The target is a Suppressor of fused-like domain-containing protein from Mycobacterium.

Target sequence: MSLDSVRAHLRDYFGVEPASASVTFLGVEPIEVLRFGVGELVNYVSLGCSREPPHVEVVLRLRDPGPATGLARSMAVLAATPAVEGVELVGDALIDLGAPLWTGAPFTAMLLGPSEIPDHDAVGFLSATPITATEAAWVRLKGADAMRQAWEHDGVDVLDPYRPAAQPH

Starting nanobody binder, numbered sequentially: EVQLVESGGGLVQPGGSLRLSCVGSGRTSGIYIMGWYRQAPGQEPEFLARISREGYAEYADSVKGRFTISRDLAKSTVYLQMDYLKPEDTAVYYCNAQGIVSARDAWGQGTQVTVSS

Structure prediction before any mutation:
């Protein structure tokens, strides 16, 4: 598998050319983050996470918040965790950065889940949904399925970059 | 493996203060976030506060302005200063510690806080 092949796959999938940023980490190959603007949506996709098992890249999708200073770095931090911490990223994993995902964001964590992007050459894709500290606490206590059920029940738009935390029932 | 031990709970009158401590031991180098939760009998657990390695703190609305979280990185210890305590703050208080990637990480066994006249 090659990251150039994955980049081409993503370009075909989104139908636009991405912007790119590269983030370096001590002792780890650089992580590239691609930004695809599609209509009123923006997608941030990692390139480099798939170097490590289980060979996935991560994608975060939002209604375009305009400038999201720091989001590419947050995505790169997530994407580097397999190499830095020796962990495997799987569906339903909770990623908690303990700091805003971008300047002014109400979200400090991400919940991984399935993605609509088709696998390419044994590289899979996981979605990363921005969540608040309160929601991260719910996931720790009750699991990812409970969080998703609460979102569905309350009609929460998880793509909304300004949304409040979901309320418990 | 990380082990967490809470201390500082007890009985206090309404309007009083308590300071909880949570000491981590074992393989603490992977700890990135420490935090506090509570559970009253018959109630669901509640997030209260957390603090990252960089010192970024976040609070639940229910305790904002009354509770302050702080951390001593050298001792792998987190503190919760609780002021203006109310009877509804009565609960078992639990410490939590985790790395960046977490599903369910280390939890302490809890310390009882009782606010009663």
């Amino acid at each position: 598998m090659s990251l150039d092949s994955v980049r081409a796959h993503l370009r075909d999938y989104f139908g636009v050319e991405p912007a790119s940023a590269s983030v370096t980490f001590l002792g780890v190959e650089p992580i590239e983050v691609l930004r695809f603007g599609v209509g009123e949506l923006v997608n941030y996709v990692s390139l480099g996470c798939s170097r490590e098992p289980p060979h996935v890249e991560v994608v975060l999708r939002l209604r375009d918040p305009g400038p999201a200073t720091g989001l590419a770095r947050s995505m790169a931090v997530l994407a580097a965790t397999p190499a830095v911490e020796g962990v495997e990223l799987v569906g339903d994993a909770l990623i908690d950065l303990g700091a805003p995902l971008w300047t002014g964001a109400p979200f400090t964590a991400m919940l991984l889940g399935p993605s609509e992007i088709p696998d390419h050459d044994a590289v899979g894709f996981l979605s990363a949904t921005p969540i608040t500290a309160t929601e991260a606490a719910w996931v720790r206590l009750k699991g990812a399925d409970a969080m998703r059920q609460a979102w569905e029940h309350d009609g929460v738009d998880v793509l909304d970059p300004y949304r409040p935390a979901a309320q418990p029932h | 493996e990380v082990q967490l031990v809470e201390s500082g709970g007890g009985l206090v009158q309404p309007g009083g203060s308590l300071r909880l401590s949570c000491v981590g031991s074992g393989r603490t180098s992977g700890i990135y976030i420490m935090g506090w939760y509570r559970q009253a009998p018959g109630q669901e657990p509640e997030f209260l506060a957390r603090i990252s390695r960089e010192g970024y703190a976040e609070y639940a609305d229910s305790v904002k302005g009354r509770f302050t979280i702080s951390r001593d990185l050298a001792k792998s210890t987190v503190y919760l200063q609780m002021d203006y305590l109310k009877p509804e703050d009565t609960a078992v208080y639990y410490c939590n510690a985790q790395g960046i990637v977490s599903a369910r990480d280390a939890w302490g066994q809890g310390t009882q806080v009782t606010v009663s006249s």

Every structure and effect on binding described here comes from computation, not from measurement.

Q: Binder S102, in CDR3, makes a backbone-to-backbone hydrogen bond with target L94. What does S102→A do?

A: The rank barely moves, and the starting design remains the running best. Alanine keeps the bond, which needs no side chain, and also rests against target L94.

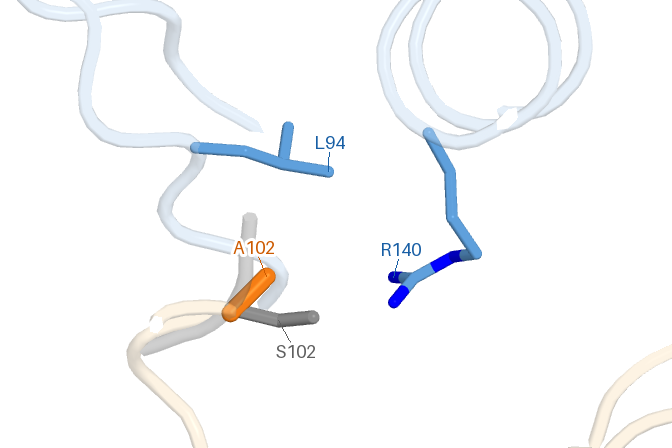
S102→A near target L94 and R140, with the old side chain gray, the new one orange and target residues blue. Here and below, any dashes link polar atoms that lie close in one sampled model; the text goes by what most predictions agree on, which may be fewer bonds.

Q: Binder V101, in CDR3, nestles against target T81, V87 and I95. How does V101→E fare?

A: It ranks lower and is dropped. The glutamate cannot be placed reliably; a charge probably suits this largely nonpolar patch poorly.

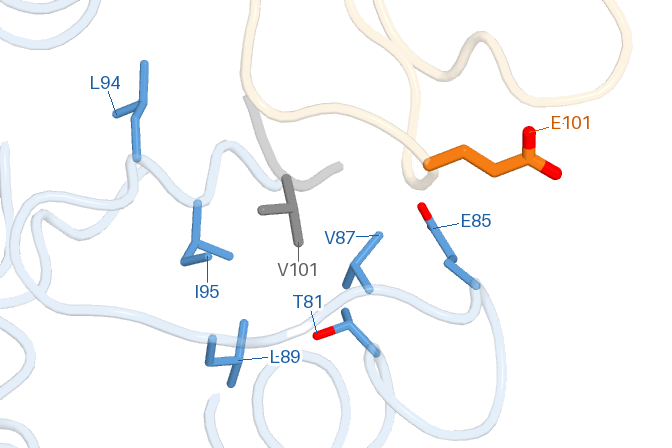
V101→E overlaid on the earlier pose, near target T81, V87, L89 and I95.

Q: Binder Y32, in CDR1, touches target L97 and hydrogen-bonds to its backbone, while binder R104, in CDR3, has no consistent partner. What follows from Y32→R/R104→Y?

A: Predicted binding is about the same, and neither edit is kept. Both new side chains have uncertain positions, so contacts offer no explanation.

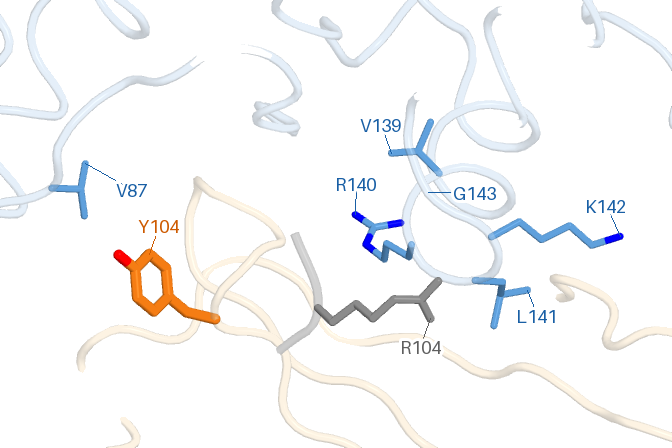
R104→Y overlaid on the earlier pose, near target V87, R140 and L141.

Q: Binder S52, in CDR2, lies against target G98. What is the effect of S52→D?

A: The edit is predicted to diminish binding, so serine stays. Aspartate's placement is unclear, but its charge may be unwelcome beside the target loop's backbone carbonyls.

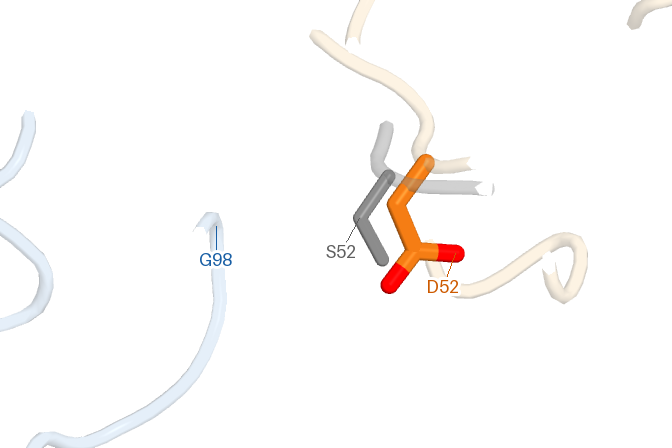
S52→D beside target G98.

Q: Binder Y32 still leans on target L97 and bonds to its backbone. How does Y32→N compare?

A: It ranks higher and becomes the running best. Asparagine hydrogen-bonds to the backbone of both target D96 and L97, suggesting that a short amide matches this exposed main chain better than a ring does.

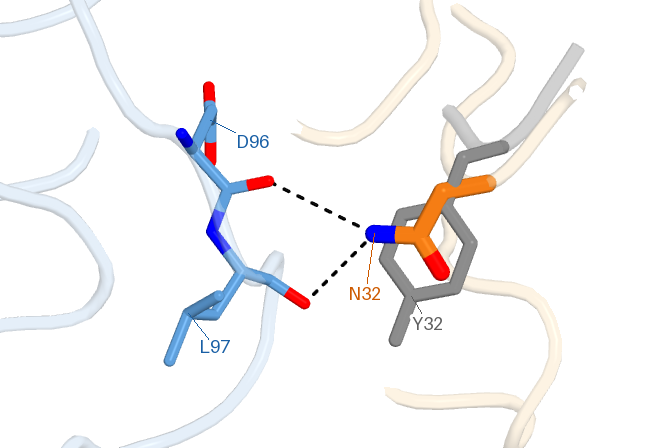
Y32→N beside target D96 and L97.

Q: Binder S52 sits against G98 in a target loop. What happens with S52→V?

A: The variant is a far poorer predicted binder and is discarded. Valine has no dependable modelled position; its branched, nonpolar side chain may crowd the loop.

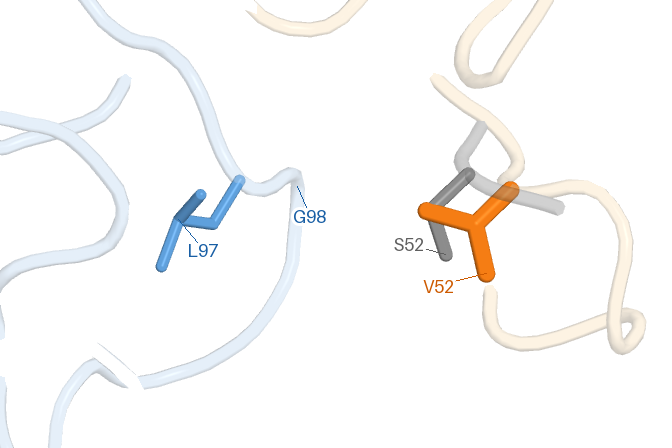
S52→V beside target L97 and G98.

Q: Binder N32 bonds to the backbone of target D96 and L97. Binder R50, in CDR2, forms a salt bridge with target D96, hydrogen-bonds to T108 and touches A133. What does N32→K/R50→A do?

A: It ranks far lower and is rejected. Neither new residue is placed with confidence. Alanine cannot supply arginine's polar bonds, and lysine may forfeit asparagine's, but the two effects cannot be separated.

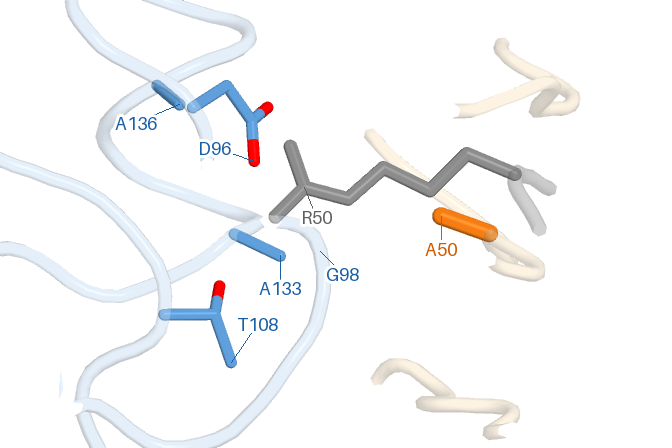
R50→A near target D96, T108 and A133.

Q: In the running best, binder R104 touches target E85 and V87 and bonds to E85's backbone, while binder N32 holds the target backbone at D96 and L97. How does N32→M/R104→I fare?

A: The pair is predicted to diminish binding and is not kept. Both placements are uncertain. Losing side-chain hydrogen bonds is a plausible cause, though either edit could be responsible.

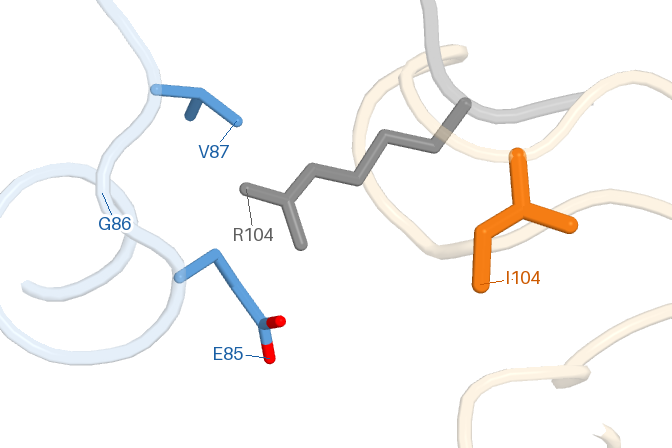
R104→I near target E85, G86 and V87.

Q: Binder N32 bonds to the main chain of target D96 and L97, and binder S102 touches target L94 and pairs with its backbone. What comes of N32→F/S102→A?

A: This is a poorer predicted binder, so the running best stands. F32 touches target L97 without the hydrogen bonds, while A102 preserves serine's contacts. Elsewhere, binder Y56 and D105 gain contact with target G98 and R140, respectively, and binder V101 loses target T81. Since S102→A alone is neutral in the starting design, phenylalanine is the likelier cause.

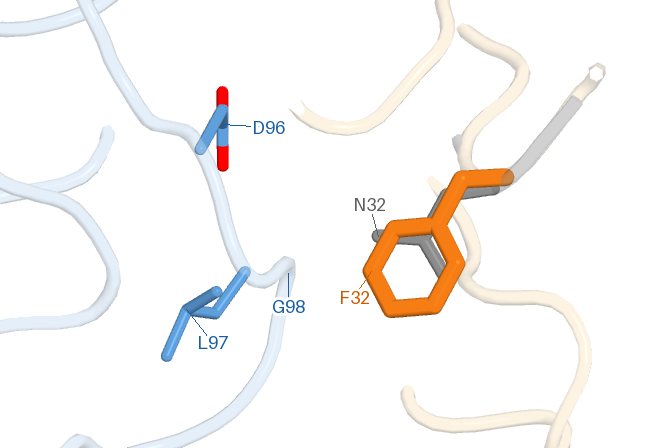
N32→F beside target D96, L97 and G98.

Q: In CDR3, binder R104 contacts target E85 and V87, and binder D105 forms a salt bridge with target R140. What about R104→I/D105→W?

A: The variant ranks far lower and is set aside. Neither side chain settles into a clear position. Tryptophan cannot form the salt bridge, which may matter, but this trial does not isolate it.

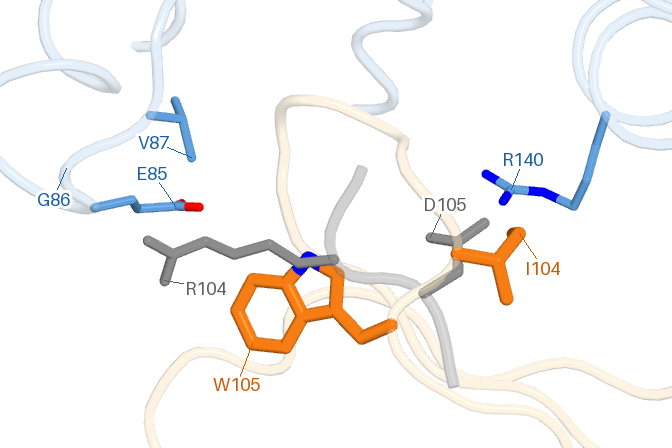
R104→I/D105→W overlaid on the earlier pose, near target E85, V87 and R140.

Q: Binder S102 pairs with the backbone of target L94, and binder R104 reaches target E85 and V87. What does S102→L/R104→P change?

A: The rank is essentially unchanged, and neither edit carries forward. Leucine retains the bond and packing with target L94, proline finds no lasting partner, and binder I33 loses touch with target G98. Arginine's contacts appear dispensable, unless leucine compensates for them.

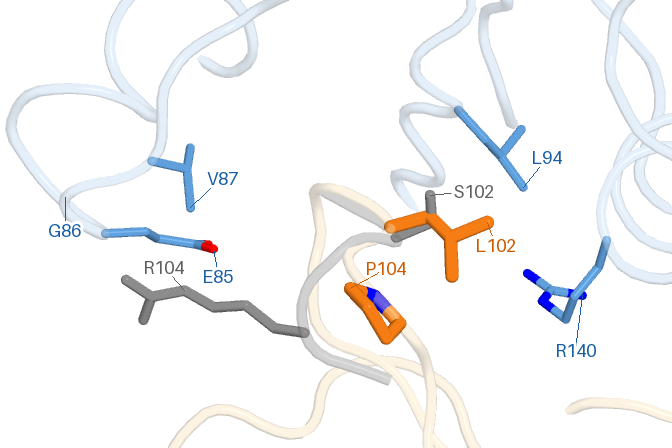
S102→L/R104→P near target E85, V87 and L94.

Q: Binder S52 rests on target G98. How does S52→I compare?

A: It is predicted to diminish binding sharply and is dropped. Isoleucine's position is unresolved. Like valine, it branches close to the backbone and has no polar group, a likely mismatch for this spot.

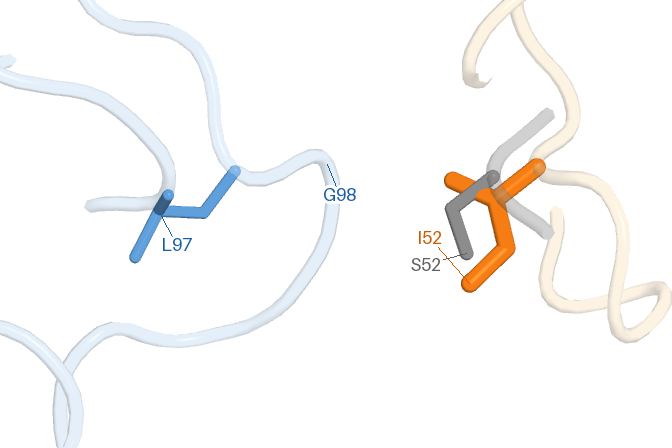
S52→I beside target L97 and G98.

Q: Binder R104 lies along target E85 and V87, bonding to E85's backbone. What is the effect of R104→K?

A: Predicted binding holds about level, and arginine stays. Lysine only grazes those two residues, again suggesting that these contacts contribute little.

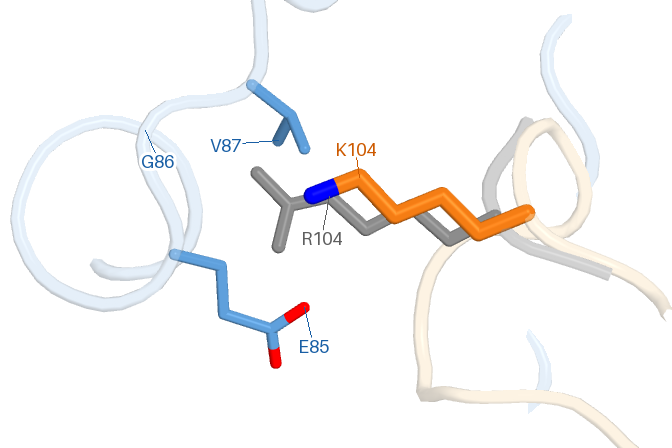
R104→K near target E85, G86 and V87.

Q: Binder D105 pairs its charge with target R140. What happens with D105→E?

A: The result is a better predicted binder and the new running best. Glutamate keeps the salt bridge and also lies against target R140, perhaps thanks to its longer reach. Binder V101 gains contact with target L89 and binder S102 gains a hydrogen bond to target L94's backbone, while binder Y56 loses target P100.

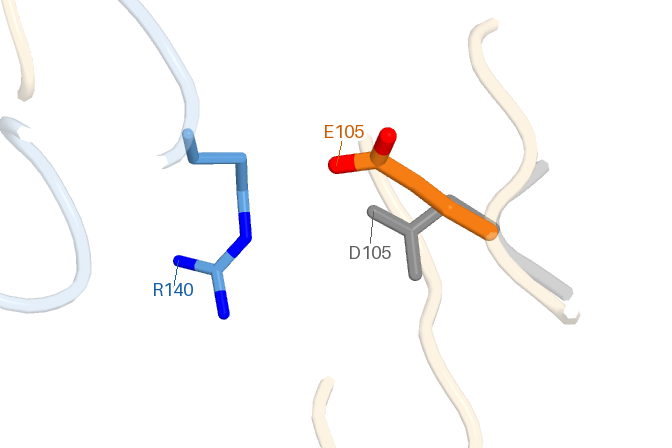
D105→E beside target R140.

Q: Binder V101 now sits among target T81, V87, L89 and I95. How does V101→F fare?

A: It ranks far lower, so valine stays. The ring touches target V87, L89, A93 and I95, but not T81. Binder I100 also loses target T81, and binder Y37 stops packing against target R140. The extra bulk probably displaces neighboring parts of the interface.

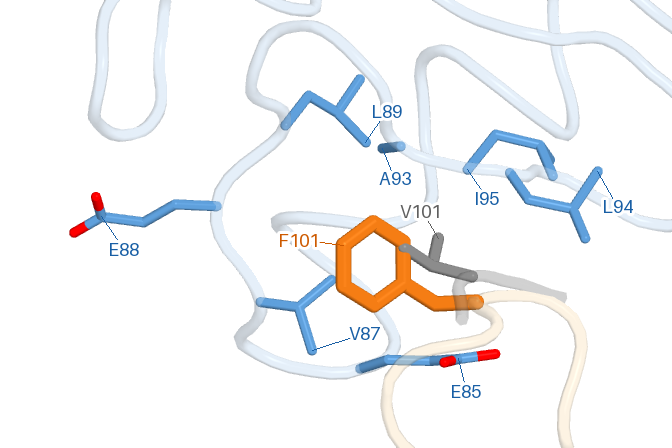
V101→F near target V87, L89, A93 and I95.

Q: Binder Q98, in CDR3, hydrogen-bonds to target R140, and binder R104 now touches only target V87. What does Q98→A/R104→N do?

A: The pair is predicted to boost binding, and both edits join the running best. A98 only brushes target R140, and N104 scarcely reaches target E85 and V87. Binder Y56 and I100 gain contact with target P100 and L97, respectively. Binder Y37 loses its bond and packing with target R140, and binder V101 loses target L89. These mixed shifts do not clearly explain the gain, and neither edit can take sole credit.

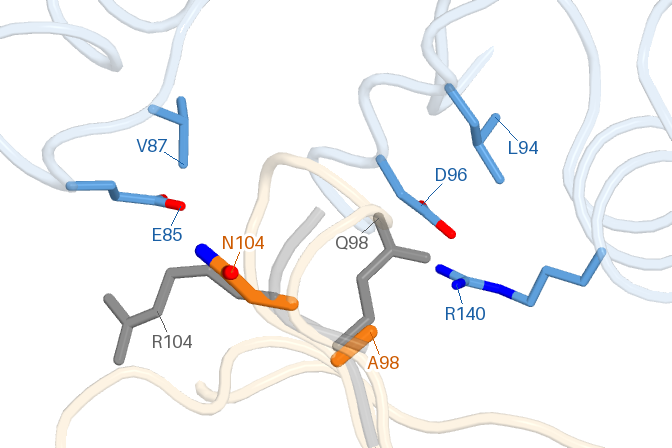
Q98→A/R104→N near target E85, V87 and R140.

Q: Binder S52 touches target G98 and now also hydrogen-bonds to its backbone. What follows from S52→N?

A: It ranks higher and becomes the running best. Asparagine stays against target G98 and bonds to the backbone of both L97 and G98. Its neutral amide can donate hydrogen bonds, which likely sets it apart from aspartate, valine and isoleucine.

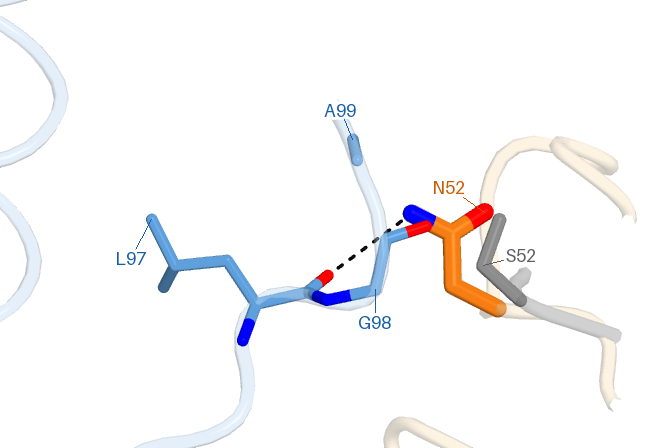
S52→N beside target L97, G98 and A99.

The overall best design carries Y32→N/S52→N/Q98→A/R104→N/D105→E. It ranks far higher than the start, and its interface is predicted with confidence.

Final sequence: EVQLVESGGGLVQPGGSLRLSCVGSGRTSGINIMGWYRQAPGQEPEFLARINREGYAEYADSVKGRFTISRDLAKSTVYLQMDYLKPEDTAVYYCNAAGIVSANEAWGQGTQVTVSS

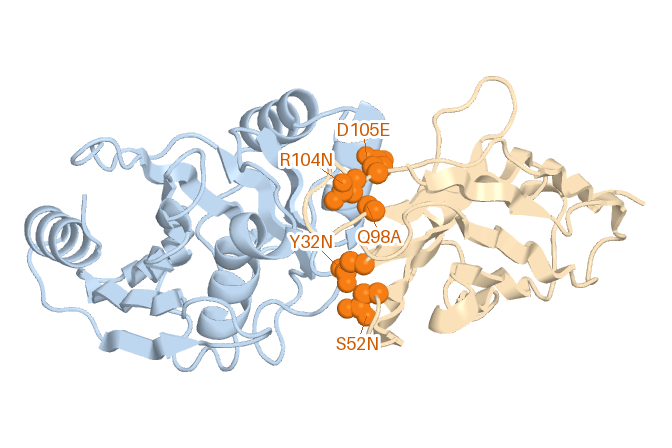
The final complex, with the target pale blue, the binder pale orange and side chains that differ from the start as orange spheres.

Against this target, the predictions favor a binder that satisfies the exposed backbone from target L94 to G98. Asparagines at binder positions 32 and 52 do so with their side chains, while binder I100 and S102 use their main chains. A compact nonpolar residue, binder V101, suits the patch formed by target T81, V87, L89 and I95.

The favored design also pairs charges: binder E105 with target R140, binder R50 with target D96, and binder E44 with target K142. The binder's framework residues Y37, P45, F47 and W107 cover target A137 and L141, though they, like E44, are never edited. Binder positions 102 and 104 seem fairly tolerant, and A98 and N104 are supported only as a pair.

The predictions disfavor acidic or branched nonpolar residues at binder position 52, an aromatic ring at 32, and a negative charge or large ring at 101. Removing the salt bridges at 50 or 105 also looks risky, though that evidence comes only from paired edits.